# Mutating a minibinder against a bacterial HTH cro/C1-type domain-containing protein

The target was a bacterial HTH cro/C1-type domain-containing protein.

Target sequence: MIANNIEPFIPTHPGEVLKDEIEYRGISQRKLASQMGVPYSQLNEILNAKRQLTVEYALLIEAVLDLPAEPLVKMQARYNMITTKRTPSFIEKLKKVRKIAAAL

Starting binder sequence: MKLKEKQFERLKRFVKRVEKRHGIKLNPEDIKDIEVPKEPGVYEYKDKDGNTYIIEVDEDGTKYFGVKQGDQYLEPQVIFKDDLE

Here is the predicted structure of the unmutated complex.
């Protein structure tokens, strides 16, 4: 029986996929940043899941590594959705919003 | 659909990372011949030791591979469409 509503315990930030990929290829983070024409520090933060992978960076990575950008962008969106839904302050805000909507 | 060599190597590295991160033992070579469905859904596969792997296919065709431990879907790894046959 396949579960209809499966959600990962640890959502994967696309930076983890990219970090594994460049290690697999033997490419340093500094080399990748240079080839992309971006600051090393910003790329490093993305690869360590401390900064969002933007569509712009995903497309630059696709150009350099020939690795499709769209799945990575979708992974970032999925990561954001899951982490936001698990944020306690946002959960409280959603409870308030749902009470207002139910009264309409 | 079957994994191309590059995707198999990526998933094997992913499986080894999951083993280390979660302190579990898996069979990385068991995923070599795994079949990736085309239709949207969540599919479970078991290896000979009872480890459960998940293939998730989204409505737009995006595919993920993961490991399940008990009732926990631990973490997903993308399956790139260009690396399937």
């Amino acid at each position: 029986m396949i579960a209809n509503n499966i959600e990962p315990f640890i959502p994967t930030h696309p930076g983890e996929v990219l970090k594994d990929e460049i290690e697999y290829r033997g490419i340093s983070q500094r080399k990748l940043a240079s080839q992309m024409g971006v600051p090393y520090s910003q790329l490093n933060e993305i690869l360590n899941a401390k900064r969002q992978l933007t569509v712009e960076y995903a497309l630059l990575i696709e150009a350099v590594l020939d690795l499709p950008a769209e799945p990575l962008v979708k992974m970032q969106a999925r990561y954001n959705m899951i982490t936001t839904k698990r944020t306690p302050s946002f959960i409280e805000k959603l409870k308030k919003v749902r009470k207002i909507a139910a009264a309409l | 659909m079957k994994l191309k060599e590059k995707q198999f190597e990526r998933l094997k590295r992913f499986v080894k990372r999951v083993e280390k991160r979660h302190g579990i033992k898996l069979n990385p070579e068991d995923i070599k011949d795994i079949e990736v469905p085309k239709e949207p859904g969540v599919y479970e596969y078991k290896d000979k030791d009872g480890n459960t792997y998940i293939i998730e296919v989204d409505e737009d065709g995006t595919k993920y591979f993961g490991v399940k431990q008990g009732d926990q879907y631990l973490e997903p790894q993308v399956i790139f469409k260009d690396d399937l046959e």

All structures here were predicted, and every binding outcome was computed from them rather than measured.

## Round 1: p.Glu56Val

The p.Glu56Val variant was predicted to lose affinity for the target, though with some uncertainty. Glu56, on the binder's second strand, had formed a salt bridge with target Arg78. Valine, being uncharged, gave this up and lay against target Ile2 and Ala3 in a shifted pose. New contacts appeared elsewhere, but apparently did not make up for the missing charge pair. The starting design remained the current lead.

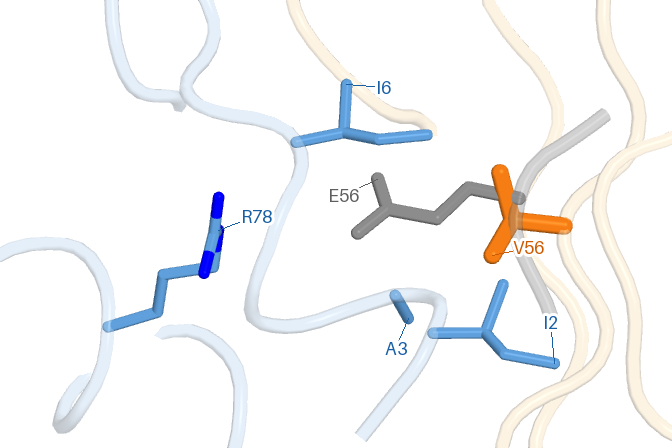
Binder mutation p.Glu56Val, with the old side chain in gray, the new one in orange, and target Ile2, Ala3, Ile6 and Arg78 in blue. In every panel, a dashed line is a polar contact in that particular model; some don't hold up in repeat predictions, and the text doesn't count them.

## Round 2: p.Phe80Glu

Compared with the current lead, p.Phe80Glu was predicted to reduce affinity sharply. From a binder loop, Phe80 had nestled among target Val17, Leu67, Pro68 and Leu72. With glutamate there, the binder could not be placed reliably on the target. Burying a carboxylate among hydrophobic residues strips away its water and offers no partner in return, a likely reason for the result. Phe80 was kept.

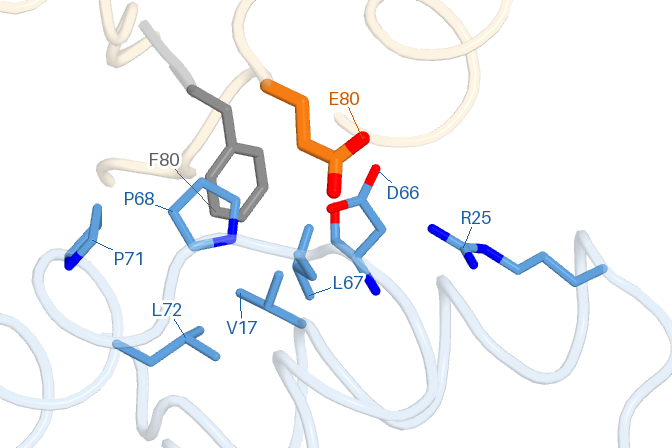
Mutation p.Phe80Glu with target residues including Val17, Leu67, Pro68 and Leu72.

## Round 3: p.Arg17Glu

Following p.Arg17Glu, the binder was expected to bind far more weakly. Arg17, on its first helix, had made salt bridges with target Glu16 and Asp20. The variant yielded no trustworthy binding geometry, but reversing the charge presumably turned attraction to this acidic patch into repulsion. The mutation was dropped.

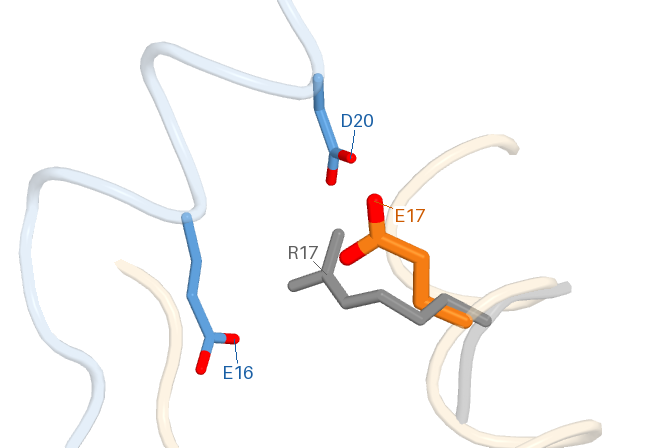
The p.Arg17Glu variant laid onto the earlier design's pose, with target Glu16 and Asp20.

## Round 4: p.Pro76Met

As for p.Pro76Met, the binder ended up with better predicted binding. Pro76, on its fourth strand, had rested against target Thr12 and hydrogen-bonded to it through the backbone. Methionine preserved that bond and reached target Pro8 and Arg78, suggesting that a long, flexible, nonpolar side chain filled space that proline could not. Elsewhere, binder Arg13 gained a salt bridge with target Asp20, and binder His22 met target Ile10. This variant became the current lead.

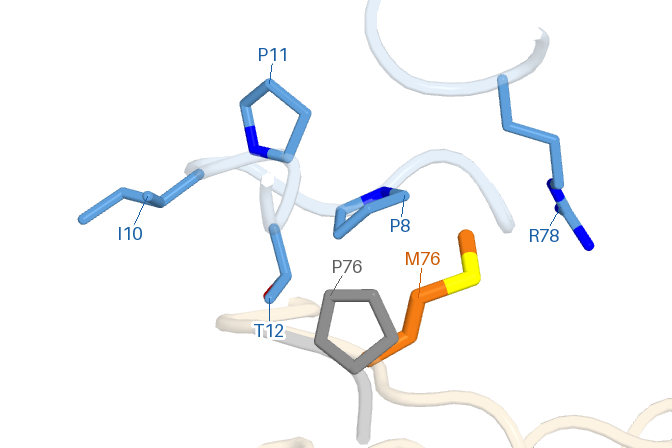
Mutation p.Pro76Met with target Pro8, Ile10, Pro11, Thr12 and Arg78.

## Round 5: p.Glu75Asp

The p.Glu75Asp variant lost affinity in the predictions. Glu75, on the binder's fourth strand, had leaned on target Ile10 despite lying near the like charge of target Glu16. Aspartate exchanged that packing for a hydrogen bond to target Thr12, and neighboring binder Leu74 lost its backbone hydrogen bond with target Phe9. Glutamate's extra methylene may have helped seat the strand along the target loop. Glu75 stayed.

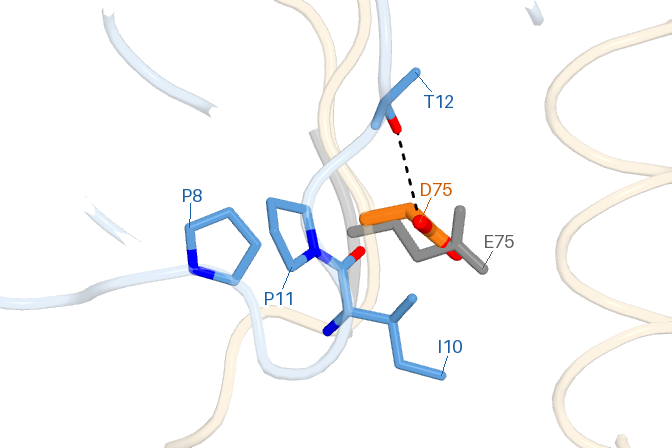
Mutation p.Glu75Asp with target Pro8, Ile10, Pro11 and Thr12.

## Round 6: p.Arg10Thr

Relative to the current lead, p.Arg10Thr was computed to reduce affinity. Arg10, on the binder's first helix, had formed a salt bridge with target Glu21, although the positive target Arg25 was close by. The short, neutral threonine only grazed target Glu21, and binder Arg13 and Arg17 lost contacts with target Asp20. Arginine's reach and head group probably helped position this whole face of the helix, and it was retained.

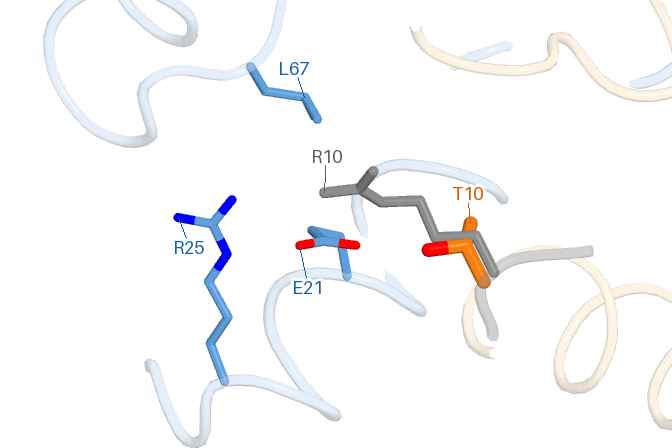
Mutation p.Arg10Thr with target Glu21, Arg25 and Leu67.

## Round 7: p.Leu74Trp

After p.Leu74Trp, the modelled binder held the target more weakly. Leu74, on the binder's fourth strand, had made backbone-to-backbone hydrogen bonds with target Phe9 and Ile10. Tryptophan kept only the pairing with Ile10. The pose shifted, and binder Arg13 traded its salt bridge with target Asp20 for one with target Glu23. The bulky indole may have fitted poorly where the two backbones met. The current lead was unchanged.

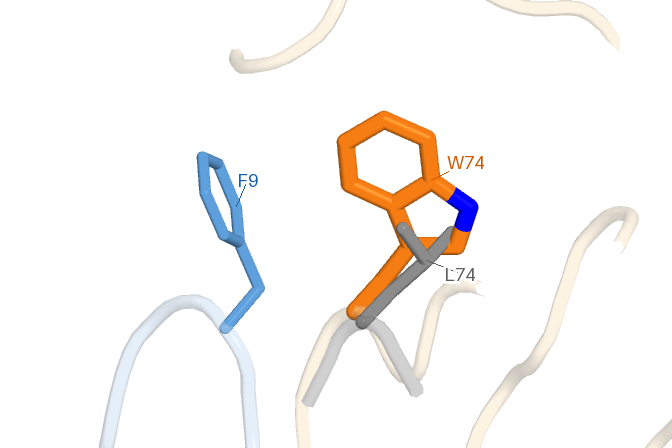
Mutation p.Leu74Trp with target Phe9.

## Round 8: p.Asp82Asn

With p.Asp82Asn, the binder came out binding better in the predictions. Asp82, in a loop near the binder's C-terminus, had made no consistent contact with the target, whereas asparagine settled against target Pro68. The two side chains are similar in size, so removing the charge plausibly eased the approach to a nonpolar spot close to the acidic target Asp66. The mutation joined p.Pro76Met in the current lead.

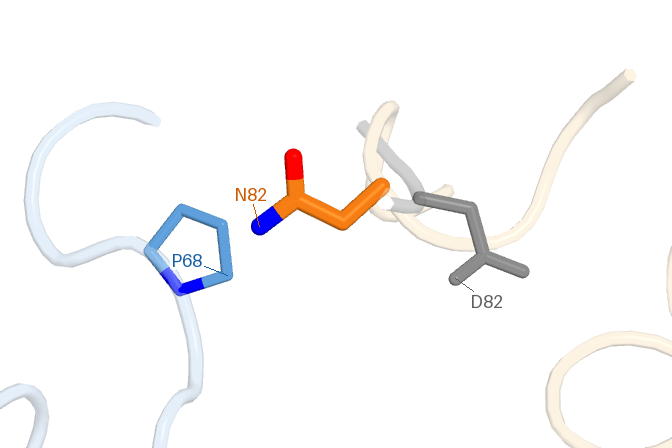
Mutation p.Asp82Asn with target Pro68.

## Round 9: p.Arg21Ser

The p.Arg21Ser variant was expected to lose affinity. Arg21, on the binder's first helix, had formed a salt bridge with target Glu16, but serine made no lasting contact. Binder Arg17 also lost its bridge to target Glu16, as did binder Arg13 to target Asp20. Gains along the binder's strands seemingly could not offset this thinning of the charged network, and the mutation was set aside.

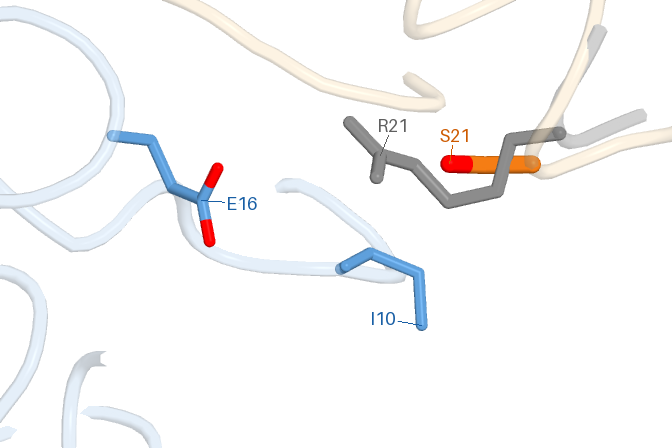
Mutation p.Arg21Ser with target Ile10 and Glu16.

## Round 10: p.Leu74Phe

Against the current lead, p.Leu74Phe was predicted to lower affinity. Like tryptophan at this strand position, phenylalanine kept the backbone pairing with target Ile10 and lost that with target Phe9. Binder Tyr73 also lost its backbone bond with target Phe9 and its contact with target Ile6. Binder Ile54 and Met76 now touched target Phe9, but this extra packing appeared to be a poor substitute for paired backbones. Leu74 stayed.

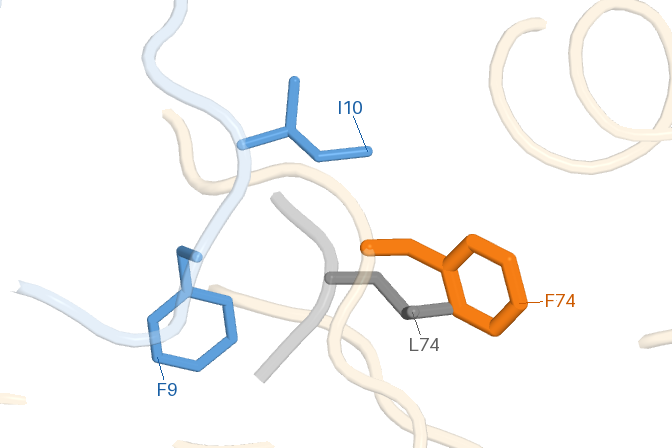
Mutation p.Leu74Phe with target Phe9 and Ile10.

## Round 11: p.Arg10Lys

Following p.Arg10Lys, predicted binding was far weaker. Lysine preserved the helix's salt bridge with target Glu21 and lay against target Tyr24. However, binder Arg13 and Arg17 lost their packing with target Asp20, as they had with threonine, and Arg13 now engaged target Glu23. Arginine's guanidinium group may have set the helix in a way that charge alone could not, although the contacts did not explain why lysine fared worse than threonine. Arg10 was kept.

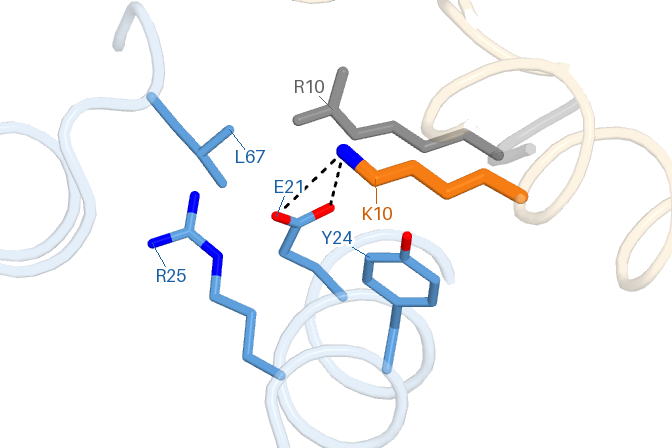
Mutation p.Arg10Lys with target Glu21, Tyr24, Arg25 and Leu67.

## Round 12: p.Tyr64Trp

As for p.Tyr64Trp, the binder ended up with stronger computed binding. Tyr64, on its third strand, had contacted only target Arg78, while tryptophan spread across target Lys74, Met75 and Arg78. A broad indole can cover methionine and the aliphatic stems of lysine and arginine, which likely suited this helical surface. Binder Asp58 also gained a salt bridge with target Arg78, though binder Met76 no longer touched that residue. The mutation was carried forward with p.Pro76Met and p.Asp82Asn.

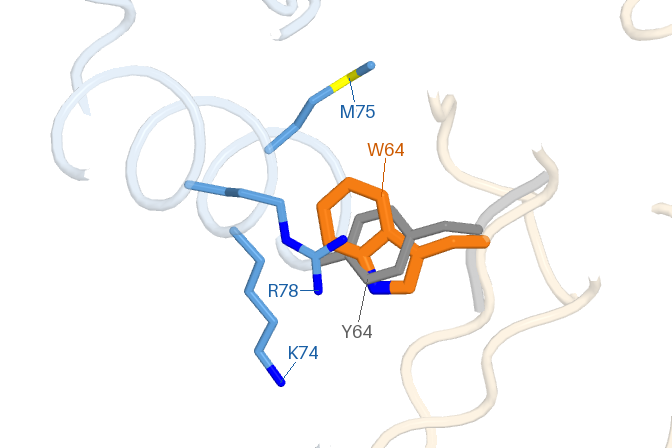
Mutation p.Tyr64Trp with target Lys74, Met75 and Arg78.

## Round 13: p.Leu74Ile

The p.Leu74Ile variant was predicted to give up affinity. Isoleucine kept the strand's backbone bonds with both target Phe9 and Ile10, so the local contacts did not account for the result. Farther away, binder Asp58 lost its bridge to target Arg78, and binder Asn82 lost a hydrogen bond to the backbone of target Asp66. Branching closer to the backbone may have subtly altered the fit. Leucine was again retained.

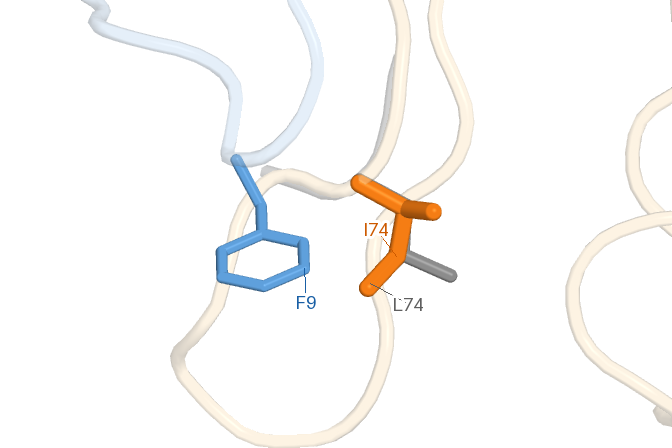
Mutation p.Leu74Ile with target Phe9.

## Round 14: p.Arg21Met

Compared with the current lead, p.Arg21Met was expected to reduce affinity greatly. In this lead, binder Arg21 both touched target Ile10 and bridged to target Glu16. Methionine preserved only the nonpolar contact, and binder Arg17 lost its own bridge to target Glu16. Together with the serine result, this suggested that the helix needed positive charge here and that length alone would not serve. The mutation was dropped.

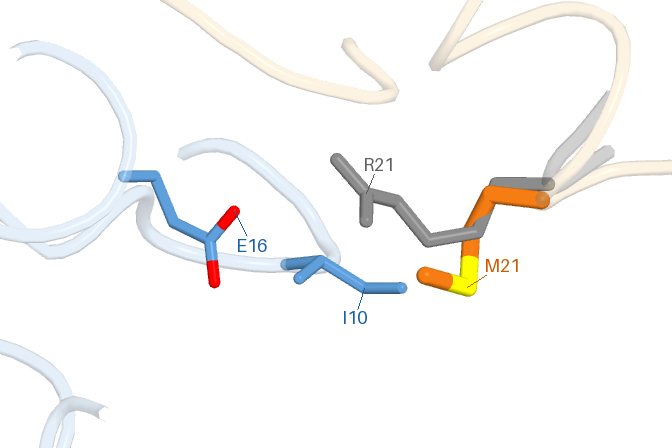
Mutation p.Arg21Met with target Ile10 and Glu16.

## Round 15: p.Met76Asn

After p.Met76Asn, the binder was computed to bind more weakly. Met76, on its fourth strand, had been lying against target Ile6 and Pro8. Asparagine kept the contact with Pro8 and the backbone bond to target Thr12, but no longer reached Ile6. As with proline, a shorter side chain seemed to leave some of this nonpolar surface unused. Met76 remained.

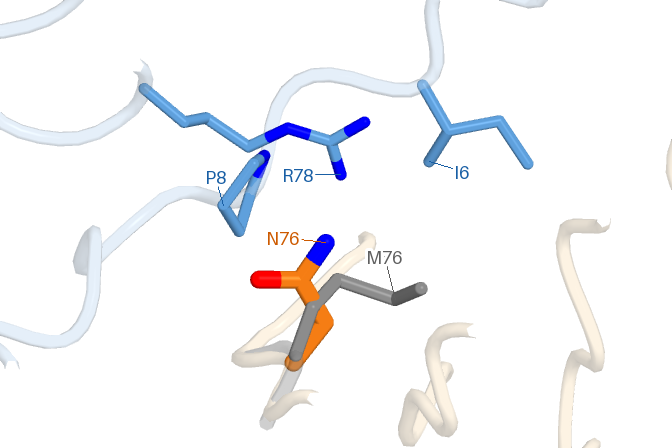
Mutation p.Met76Asn with target Ile6, Pro8 and Arg78.

## Round 16: p.Asp60Arg

With p.Asp60Arg, the binder ended up binding far worse in the predictions. Asp60, in a binder loop, had rested against target Lys74 and formed a salt bridge with it. Arginine hardly met that lysine, probably because the positive charges repelled each other. Binder Arg13 and Arg17 also lost contacts with target Asp20. Asp60 was kept.

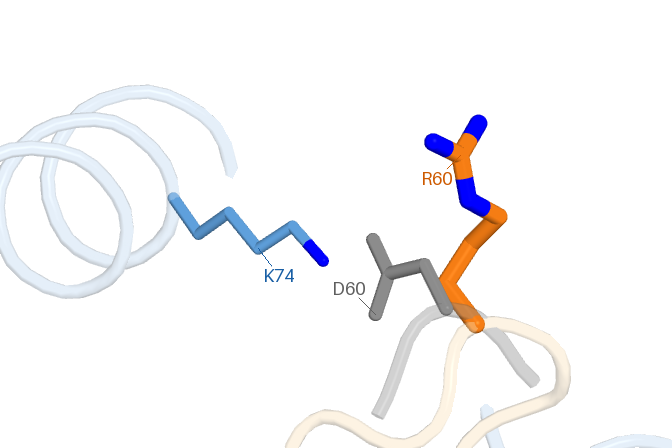
Mutation p.Asp60Arg with target Lys74.

## The resulting design and the target's preferences

The best design overall carried p.Tyr64Trp, p.Pro76Met and p.Asp82Asn. It was predicted to bind far better than the starting design, and its interface was modelled with confidence.

Final binder sequence: MKLKEKQFERLKRFVKRVEKRHGIKLNPEDIKDIEVPKEPGVYEYKDKDGNTYIIEVDEDGTKWFGVKQGDQYLEMQVIFKNDLE

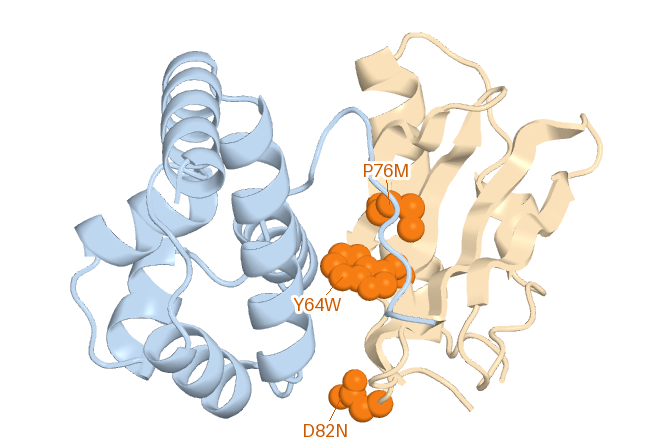
The whole final complex, with the target in pale blue, the binder in pale orange, and side chains that differ from the start as orange spheres.

The predictions favored complementary charges on two target helices. Binder Arg10, Arg13, Arg17 and Arg21 faced the acidic target Glu16, Asp20 and Glu21, while binder Glu56, Asp58 and Asp60 met the basic target Lys74 and Arg78.

They also favored a strand fitted closely to the target's N-terminal loop. Binder Tyr73 and Leu74 supplied backbone pairing along target Phe9 and Ile10, with glutamate preferred at binder position 75 and a long, nonpolar methionine at 76. Large aromatics suited binder position 80, in the hydrophobic patch around target Val17 and Leu72, and position 64, over target Met75. A neutral amide suited binder position 82, beside target Pro68.

By these predictions, the changes to avoid in the binder were reversing the charge at 17 or 60, removing it at 21 and probably at 56, and placing an acid at 80. Shorter side chains at 75 or 76 and aromatics at 74 were also disfavored. Even close relatives fell short in predicted affinity: lysine did not stand in for binder Arg10, nor isoleucine for binder Leu74.